Designing an antibody against sporulation protein YabP

The target is sporulation protein YabP from Bacillota: MNDDLANLGQNIILEDRSKLSISGVEQVDNFNENTISLGTVRGGITIKGEDLNISKLNLEDGNVIIDGTINSITYINKEATGGKGGGFLGKMFK

The starting antibody Fv, with its heavy (H:) and light (L:) chains each numbered sequentially: VH: DVQLQESGPSLVKPSQTLSLTCSVTGDSITSGAWSWIRKFPGNRLEYMGYVLSDRQPDYNPSLKSRISITRDTSKNQYYLDLNSVTTEDTATYYCANYQLRYWGQGTLVTVSA VL: DIVLTQSPATLSVTPGNSVSLSCRASQSIENLLHWYQQKSHESPRLLIKAASTLLSGIPSRFSGSGSGTDFTLSINSVETEDFGMYFCQQNLENIRTFGGGTKLEIK

Predicted complex (target, then binder):
Amino acid sequence: MNDDLANLGQNIILEDRSKLSISGVEQVDNFNENTISLGTVRGGITIKGEDLNISKLNLEDGNVIIDGTINSITYINKEATGGKGGGFLGKMFK
Amino acid sequence: DVQLQESGPSLVKPSQTLSLTCSVTGDSITSGAWSWIRKFPGNRLEYMGYVLSDRQPDYNPSLKSRISITRDTSKNQYYLDLNSVTTEDTATYYCANYQLRYWGQGTLVTVSA
Amino acid sequence: DIVLTQSPATLSVTPGNSVSLSCRASQSIENLLHWYQQKSHESPRLLIKAASTLLSGIPSRFSGSGSGTDFTLSINSVETEDFGMYFCQQNLENIRTFGGGTKLEIK
């Protein structure tokens, strides 16, 4: 568990539907032009879009910047991803 | 724009570790994932794996017991180590960015006794 | 495990004629297919991303189509500089895979 990142809270800032900044990021799971999946201190986040790219990633600060056309940003509860319960351990979807 | 350049030995003996460096200029290696790819004699391309900024690389399952991809953000470099090589590891090795848009020139590594 | 099958393995063409190269995926990969050209002693060059998006600087005689499992790279009026190897590559899974290639050669 990353207590320092969780204590800072989480911000999501979307500018012009083309630049997405997210804090509290602990890992990057799925990563292509259509889908980026993140593990964060507030649960999994799936970003859907077009021409997506991670332009900045600093996991010491937990900050990620994503460029591209953003179609949706969806939180996923930890328990929904595995069906087994327990802690958040990594990848949230396929 | 972004430029990548491979460096390392061109000849490695069987059972040794193949070690290569990719130097990146024109962008920070914190801007995504960075890959190693190799091309065998006969023109078959194999994606070996990538490293993301958290030092959690992901590897081709066929290599996972032998491969390590690491990075040094202060030098803007990332590295390939391939353990226990055989002559079947003879290939041209490329570094490339996540989108596989920017590639190094490639370096031929021959594994031979 | 996503397998990409390219056909034909070799395609002989007279400059000025048009050609189509096929790439078939063993399962749906959405539009996440990229096309590369590789000439002798050069690095692969990205031509088409996301099945149909032509990269800046690539001649307009190149085009891509398809989605799901069946994809095509088309070259209208082949020029002598176009001869070489062509590879498709899937971008659905983080560990990429490449097709076996199509060699485009002068007839």

All structures and outcomes here are computed predictions that have not been tested experimentally.

1. H:Ser53Trp replaces a CDR-H2 serine that only grazes the target's Leu59. The design is predicted to bind more weakly than the start, which remains the running best. The tryptophan does lie against target Leu57 and Leu59, a reasonable hydrophobic pairing, so the contacts alone don't explain the loss.

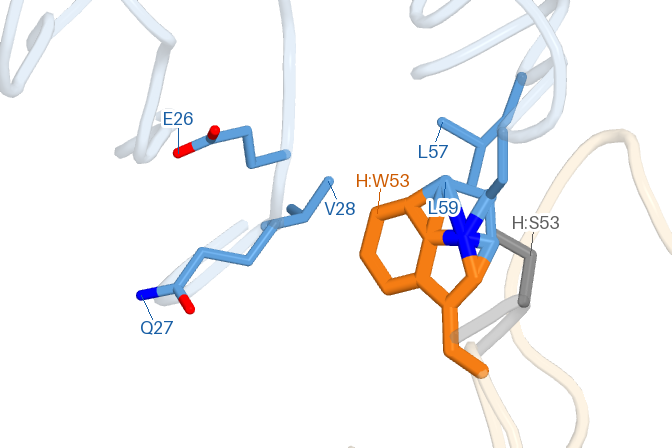
H:Ser53Trp near target Leu57 and Leu59, with the old binder overlaid on the new pose and the old side chain in gray, the new one in orange and target residues in blue. Each close-up shows one of several predicted models, with close polar atoms joined by dashes; the text goes by what most predictions agree on, which may be fewer bonds.

2. H:Asp54Tyr/L:Asn91Val changes a CDR-H2 aspartate with no stable contact and a CDR-L3 asparagine that hydrogen-bonds to target Glu33 and, through its backbone, to Asn32. Predicted affinity decreases. The tyrosine meets target Leu59 and contacts form around Phe31, but the valine merely brushes Asn32, and Glu33 loses its bonds to both position 91 and L:His34. Stripping partners from a carboxylate may be costly, though either substitution could be responsible.

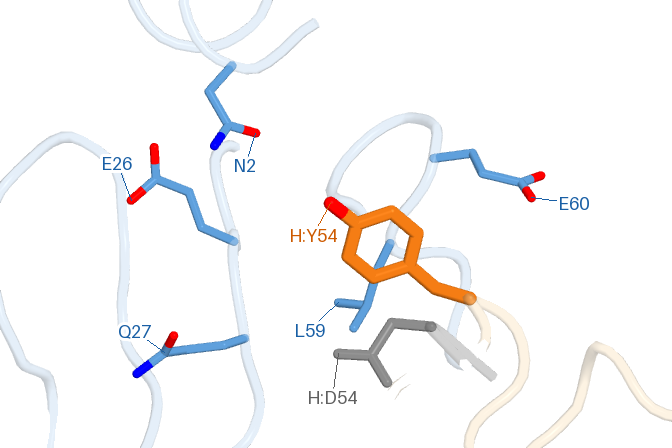
H:Asp54Tyr with target residues including Gln27, Leu59 and Glu60.

3. H:Asp54Gly/H:Gln56Arg alters the same aspartate and a nearby glutamine that lightly touches target Gln27. The modelled interaction gets weaker. The glycine skims target Glu26, Gln27 and Leu59, while the arginine finds no lasting partner. Added loop flexibility and an unpaired charge are both plausible costs, but they can't be separated here.

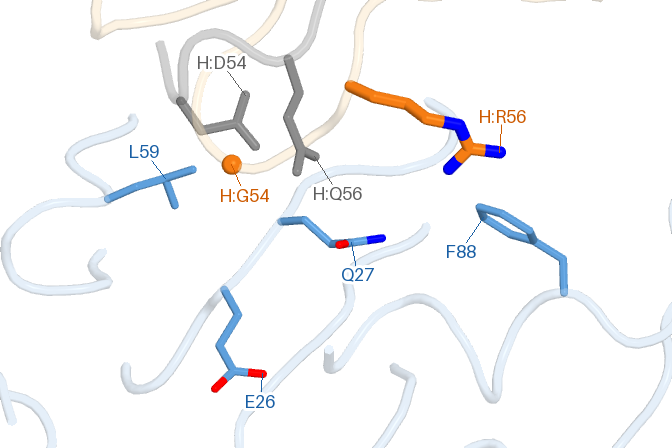
H:Asp54Gly/H:Gln56Arg with target Glu26, Gln27 and Leu59.

4. L:Asn91Leu changes only the asparagine bonded to target Asn32 and Glu33. This is a poorer predicted binder than the start. Leucine keeps the backbone bond to Asn32, and the heavy chain picks up contacts with target Ser55 and Phe31, but a hydrocarbon side chain cannot hydrogen-bond to Glu33. Together with the valine, this suggests that the position needs a polar group.

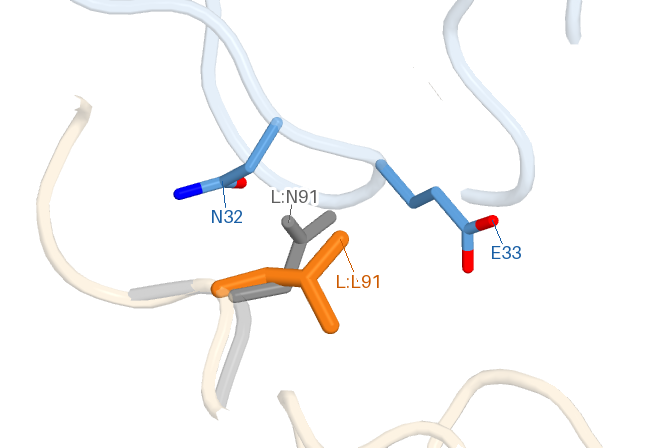
L:Asn91Leu beside target Asn32 and Glu33.

5. L:Asn91Ser puts a small hydroxyl side chain in place of that same partner of target Asn32 and Glu33. Predicted affinity increases, and this design becomes the running best. Serine keeps the bond to Glu33, although the backbone bond to Asn32 and the L:His34 bond to Glu33 disappear. In CDR-H2, H:Arg55 gains a bond to the backbone of target Leu59 and H:Gln56 settles against Val28. A compact donor may satisfy the glutamate while letting the heavy chain sit better.

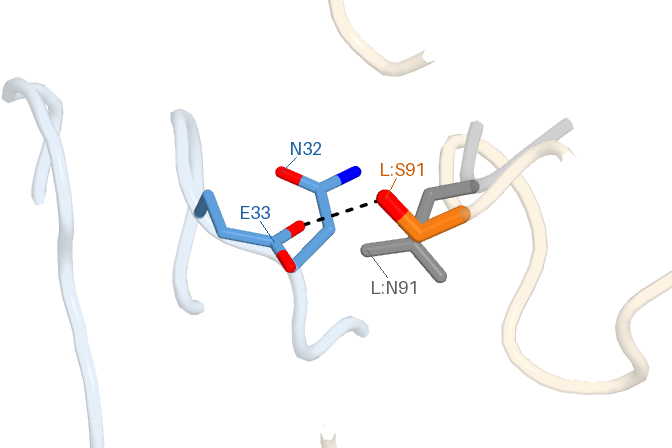
L:Asn91Ser beside target Asn32 and Glu33.

6. L:Leu32Met swaps a CDR-L1 leucine that rests against target Asn32, Glu33 and Asn34. The modelled interaction gets weaker than in the running best. Methionine covers the two asparagines but misses Glu33, and H:Gly32 gains a backbone bond to target Ile54. Leucine's branched shape probably fits this stretch better than a flexible, unbranched chain.

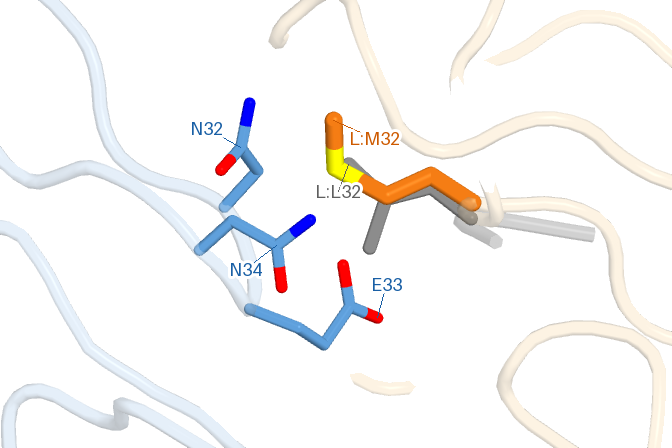
L:Leu32Met with target Asn32, Glu33 and Asn34.

7. L:Leu32Pro replaces the same leucine, again where it spans target Asn32 to Asn34. Predicted affinity decreases sharply. Proline only brushes Asn34, and the neighboring L:Glu30 and L:Asn31 both lose their hydrogen bonds to that residue. The H:Arg55 bond to target Leu59 also goes, and several new bonds elsewhere do not compensate. Proline's short, rigid ring likely both removes packing and disturbs CDR-L1.

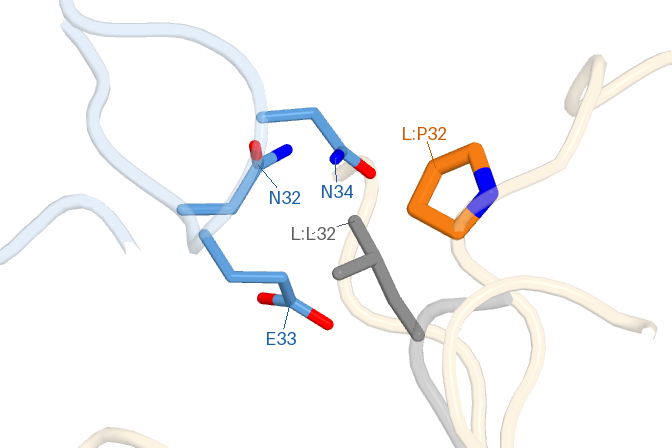
L:Leu32Pro with target Asn32, Glu33 and Asn34.

8. L:His34Tyr changes a CDR-L1 histidine that now makes only slight contact with target Glu33. Predicted affinity is about the same, and the substitution is not kept. Tyrosine lies against Glu33 and hydrogen-bonds to it, and L:Lys49 adds a salt bridge, but L:Leu32 and L:Ser91 lose their contacts with it. The glutamate appears simply to trade partners.

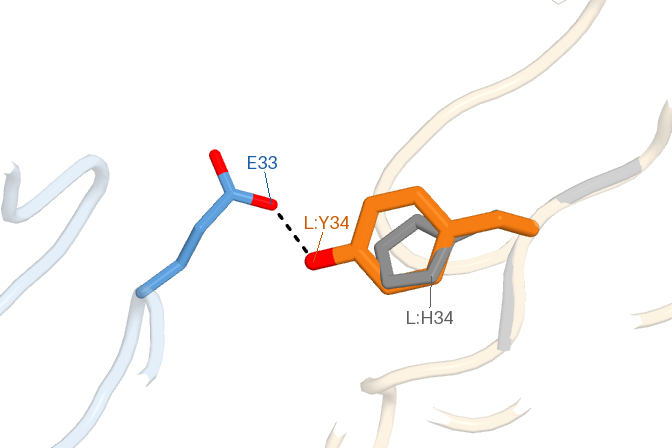
L:His34Tyr beside target Glu33, with the old binder overlaid on the new pose.

9. H:Tyr98Asn/L:Glu93Gln changes a CDR-H3 tyrosine that lies against target Phe31 and bonds to its backbone, plus a CDR-L3 glutamate with no stable contact. The design is predicted to bind more tightly, and both substitutions enter the running best. Asparagine still touches Phe31, while L:Arg96 now supplies a bond to its backbone. H:Ser31 and H:Gln56 gain packing with target Ser55 and Leu59, respectively, and the new glutamine stays out of contact. Less bulk near Phe31 could help, as could less negative charge near an acidic patch of the target, but neither substitution is tested alone.

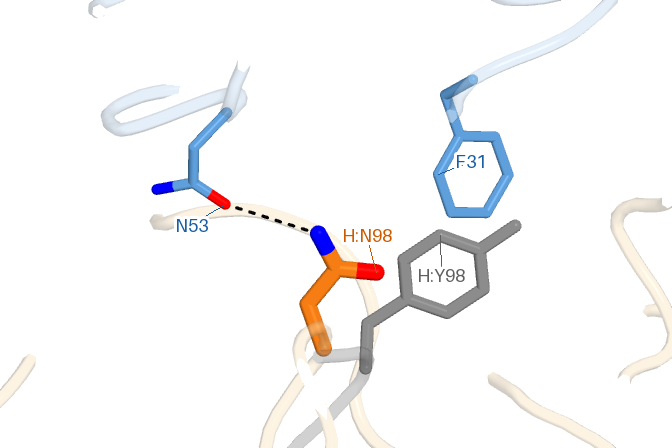
H:Tyr98Asn with target Phe31 and Asn53.

10. L:Leu92Tyr replaces a CDR-L3 residue whose backbone hydrogen-bonds to target Asn32. The modelled interaction is essentially unchanged, so the running best stands. Tyrosine makes the same bond and adds nothing, as one might expect when the main chain does the work.

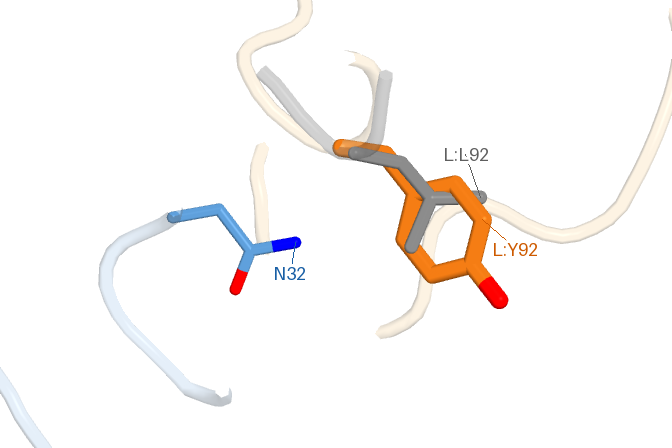
L:Leu92Tyr beside target Asn32.

11. H:Asp58Trp changes a CDR-H2 aspartate that has no consistent contact with the target. The result is a far poorer predicted binder. Tryptophan finds no partner either. H:Gly32 gains a backbone bond to target Ile54, but H:Thr30 loses one to Leu57, and the packing of H:Ser31 on Ser55 and H:Ser53 on Leu59 disappears. The damage seems indirect, perhaps because the large ring displaces the heavy-chain loops.

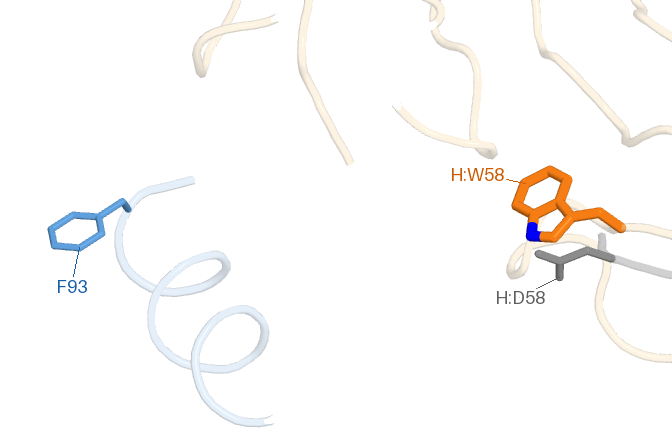
H:Asp58Trp with target Phe93.

12. L:Asn94Tyr replaces a CDR-L3 asparagine that hydrogen-bonds to the backbone of target Asp29 and Phe31 and also packs against Phe31. The modelled interaction gets much weaker. Tyrosine holds no stable contact. H:Leu52 gains one with Phe31, but the bonds from L:Arg96 to Phe31 and from H:Thr30 to Leu57 are lost. A small amide can pair with exposed backbone groups along a strand, a geometry that the long aromatic side chain probably cannot match.

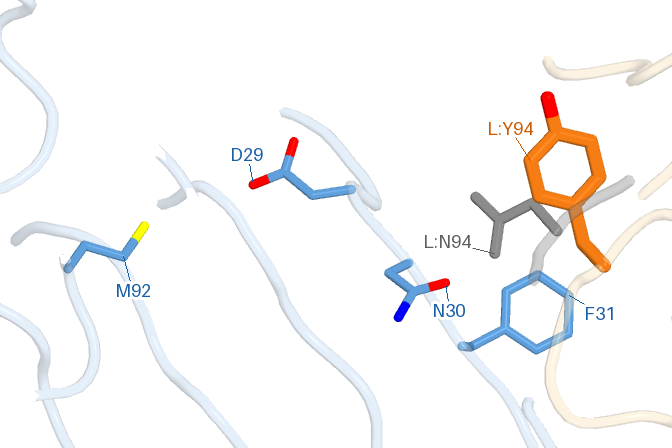
L:Asn94Tyr with target Asp29, Asn30 and Phe31.

13. H:Tyr50Leu changes a CDR-H2 tyrosine that sits against target Phe31. Predicted affinity increases, making this the running best. Leucine still touches Phe31, and the pose shifts. H:Leu52 leaves target Val28 and gains Phe31 and Ile54. H:Gly32 forms a backbone-to-backbone bond with Ser55, while the H:Thr30 bond to Leu57 and the H:Ser31 packing on Ser55 go. The smaller hydrophobic side chain probably makes room for both leucines to gather around the phenylalanine.

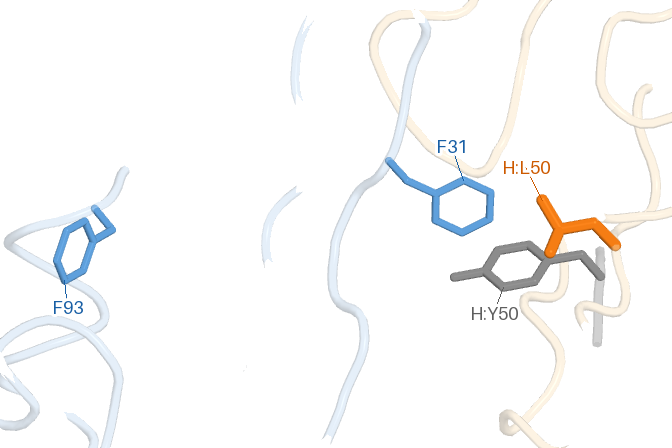
H:Tyr50Leu with target Phe31 and Phe93.

14. H:Thr30Gln replaces a CDR-H1 threonine that now only skims target Ser55 and Lys56. Predicted affinity hardly moves, and the threonine stays. Glutamine just brushes Ser55, suggesting that this side chain matters little in the shifted pose.

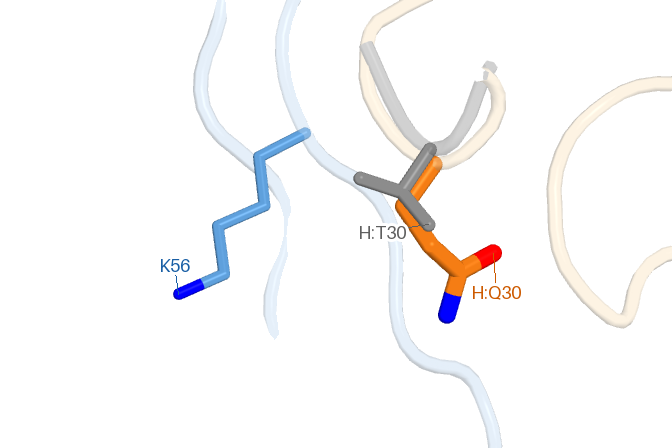
H:Thr30Gln near target Lys56.

15. H:Ser53Thr/H:Gln99Ser changes a serine that now packs against target Leu57 and bonds to its backbone, along with a CDR-H3 glutamine bonded to target Asn53. The design is predicted to bind more weakly. Threonine keeps the bond but not the packing, and the new serine, presumably too short, makes no lasting contact. H:Asp54 also loses its packing on target Asn58 and Leu59 and its bond to Glu60. Either substitution, or both, could account for the decline.

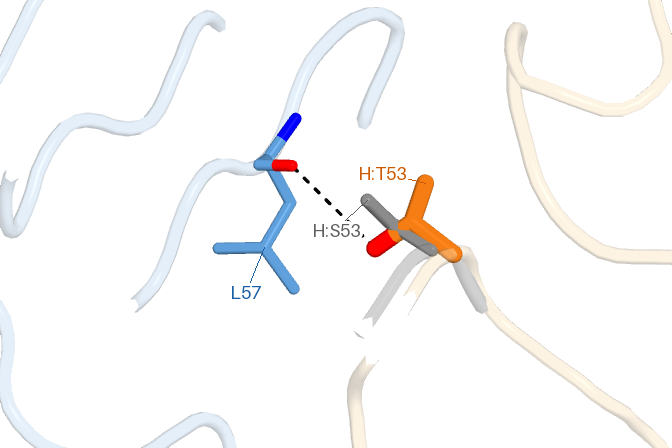
H:Ser53Thr beside target Leu57.

16. H:Asp54Ser revisits an aspartate that, in the current pose, rests against target Asn58 and Leu59 and hydrogen-bonds to the backbone of Leu59 and Glu60. Predicted affinity decreases steeply. Serine holds none of these contacts, and the pose shifts again. Earlier contacts return, including H:Thr30 with target Leu57 and H:Leu52 with Val28, while the H:Gly32 bond to Ser55, the H:Ser53 bond to Leu57 and the H:Leu52 packing on Ile54 vanish. The carboxylate likely anchors the newer pose by accepting bonds from the target loop's backbone NH groups.

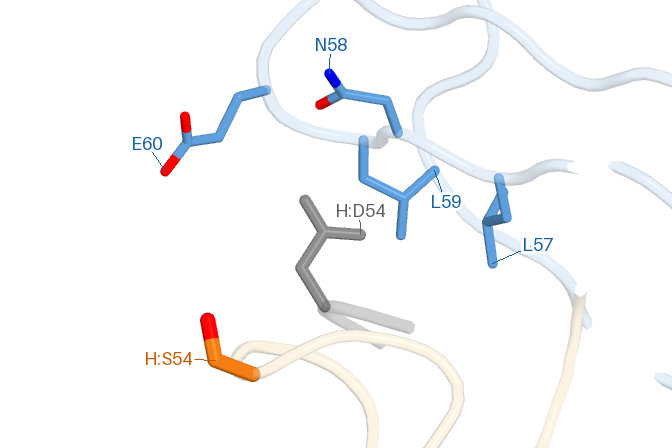
H:Asp54Ser with target Leu57, Asn58, Leu59 and Glu60.

17. L:Leu92Phe changes the leucine whose backbone now bonds to both target Asn30 and Asn32. The modelled interaction stays about level, and the leucine is retained. Phenylalanine preserves both bonds. As with tyrosine, the ring seems to be tolerated without contributing.

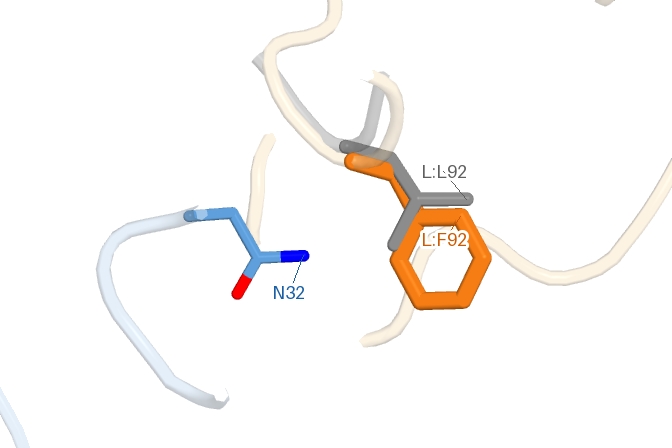
L:Leu92Phe beside target Asn32.

The best overall is design 13, which carries H:Tyr50Leu/H:Tyr98Asn/L:Asn91Ser/L:Glu93Gln. It is a far better predicted binder than the start, and its interface is modelled with confidence.

Its sequence is: VH: DVQLQESGPSLVKPSQTLSLTCSVTGDSITSGAWSWIRKFPGNRLEYMGLVLSDRQPDYNPSLKSRISITRDTSKNQYYLDLNSVTTEDTATYYCANNQLRYWGQGTLVTVSA VL: DIVLTQSPATLSVTPGNSVSLSCRASQSIENLLHWYQQKSHESPRLLIKAASTLLSGIPSRFSGSGSGTDFTLSINSVETEDFGMYFCQQSLQNIRTFGGGTKLEIK

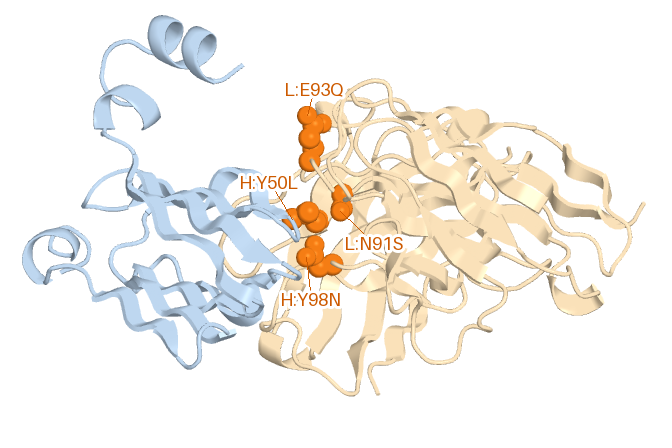
The final complex, with the target in pale blue, the binder in pale orange and side chains that differ from the start as orange spheres.

The predictions favor a binder that combines a compact hydrophobic patch with hydrogen bonds to YabP's backbone. Target Phe31 is surrounded by H:Ala33, H:Leu50, H:Leu52 and L:Asn94, with H:Leu52 also reaching Ile54 and Leu57. Leucine is preferred over tyrosine at H:50. Along target Ser55 to Glu60, the backbone is held by H:Gly32, a small hydroxyl at H:53 and a carboxylate at H:54. H:Arg55 bonds to the backbone of target Val28 and Asp29, and H:Gln99 reaches Asn53.

On the light chain, the predictions favor a small amide at L:94 for the backbone of target Asp29 to Phe31, a small donor at L:91 for Glu33, and a branched hydrophobic residue at L:32 across Asn32 to Asn34. L:Glu30 and L:Asn31 bond to target Asn34, and the framework's L:Lys49 pairs with Asp51. L:92 works through its backbone and tolerates aromatic rings.

The substitutions to avoid, on these predictions, are bulky aromatics at H:53, H:58 and L:94, nonpolar side chains at L:91, methionine or especially proline at L:32, and anything that removes the H:Asp54 carboxylate.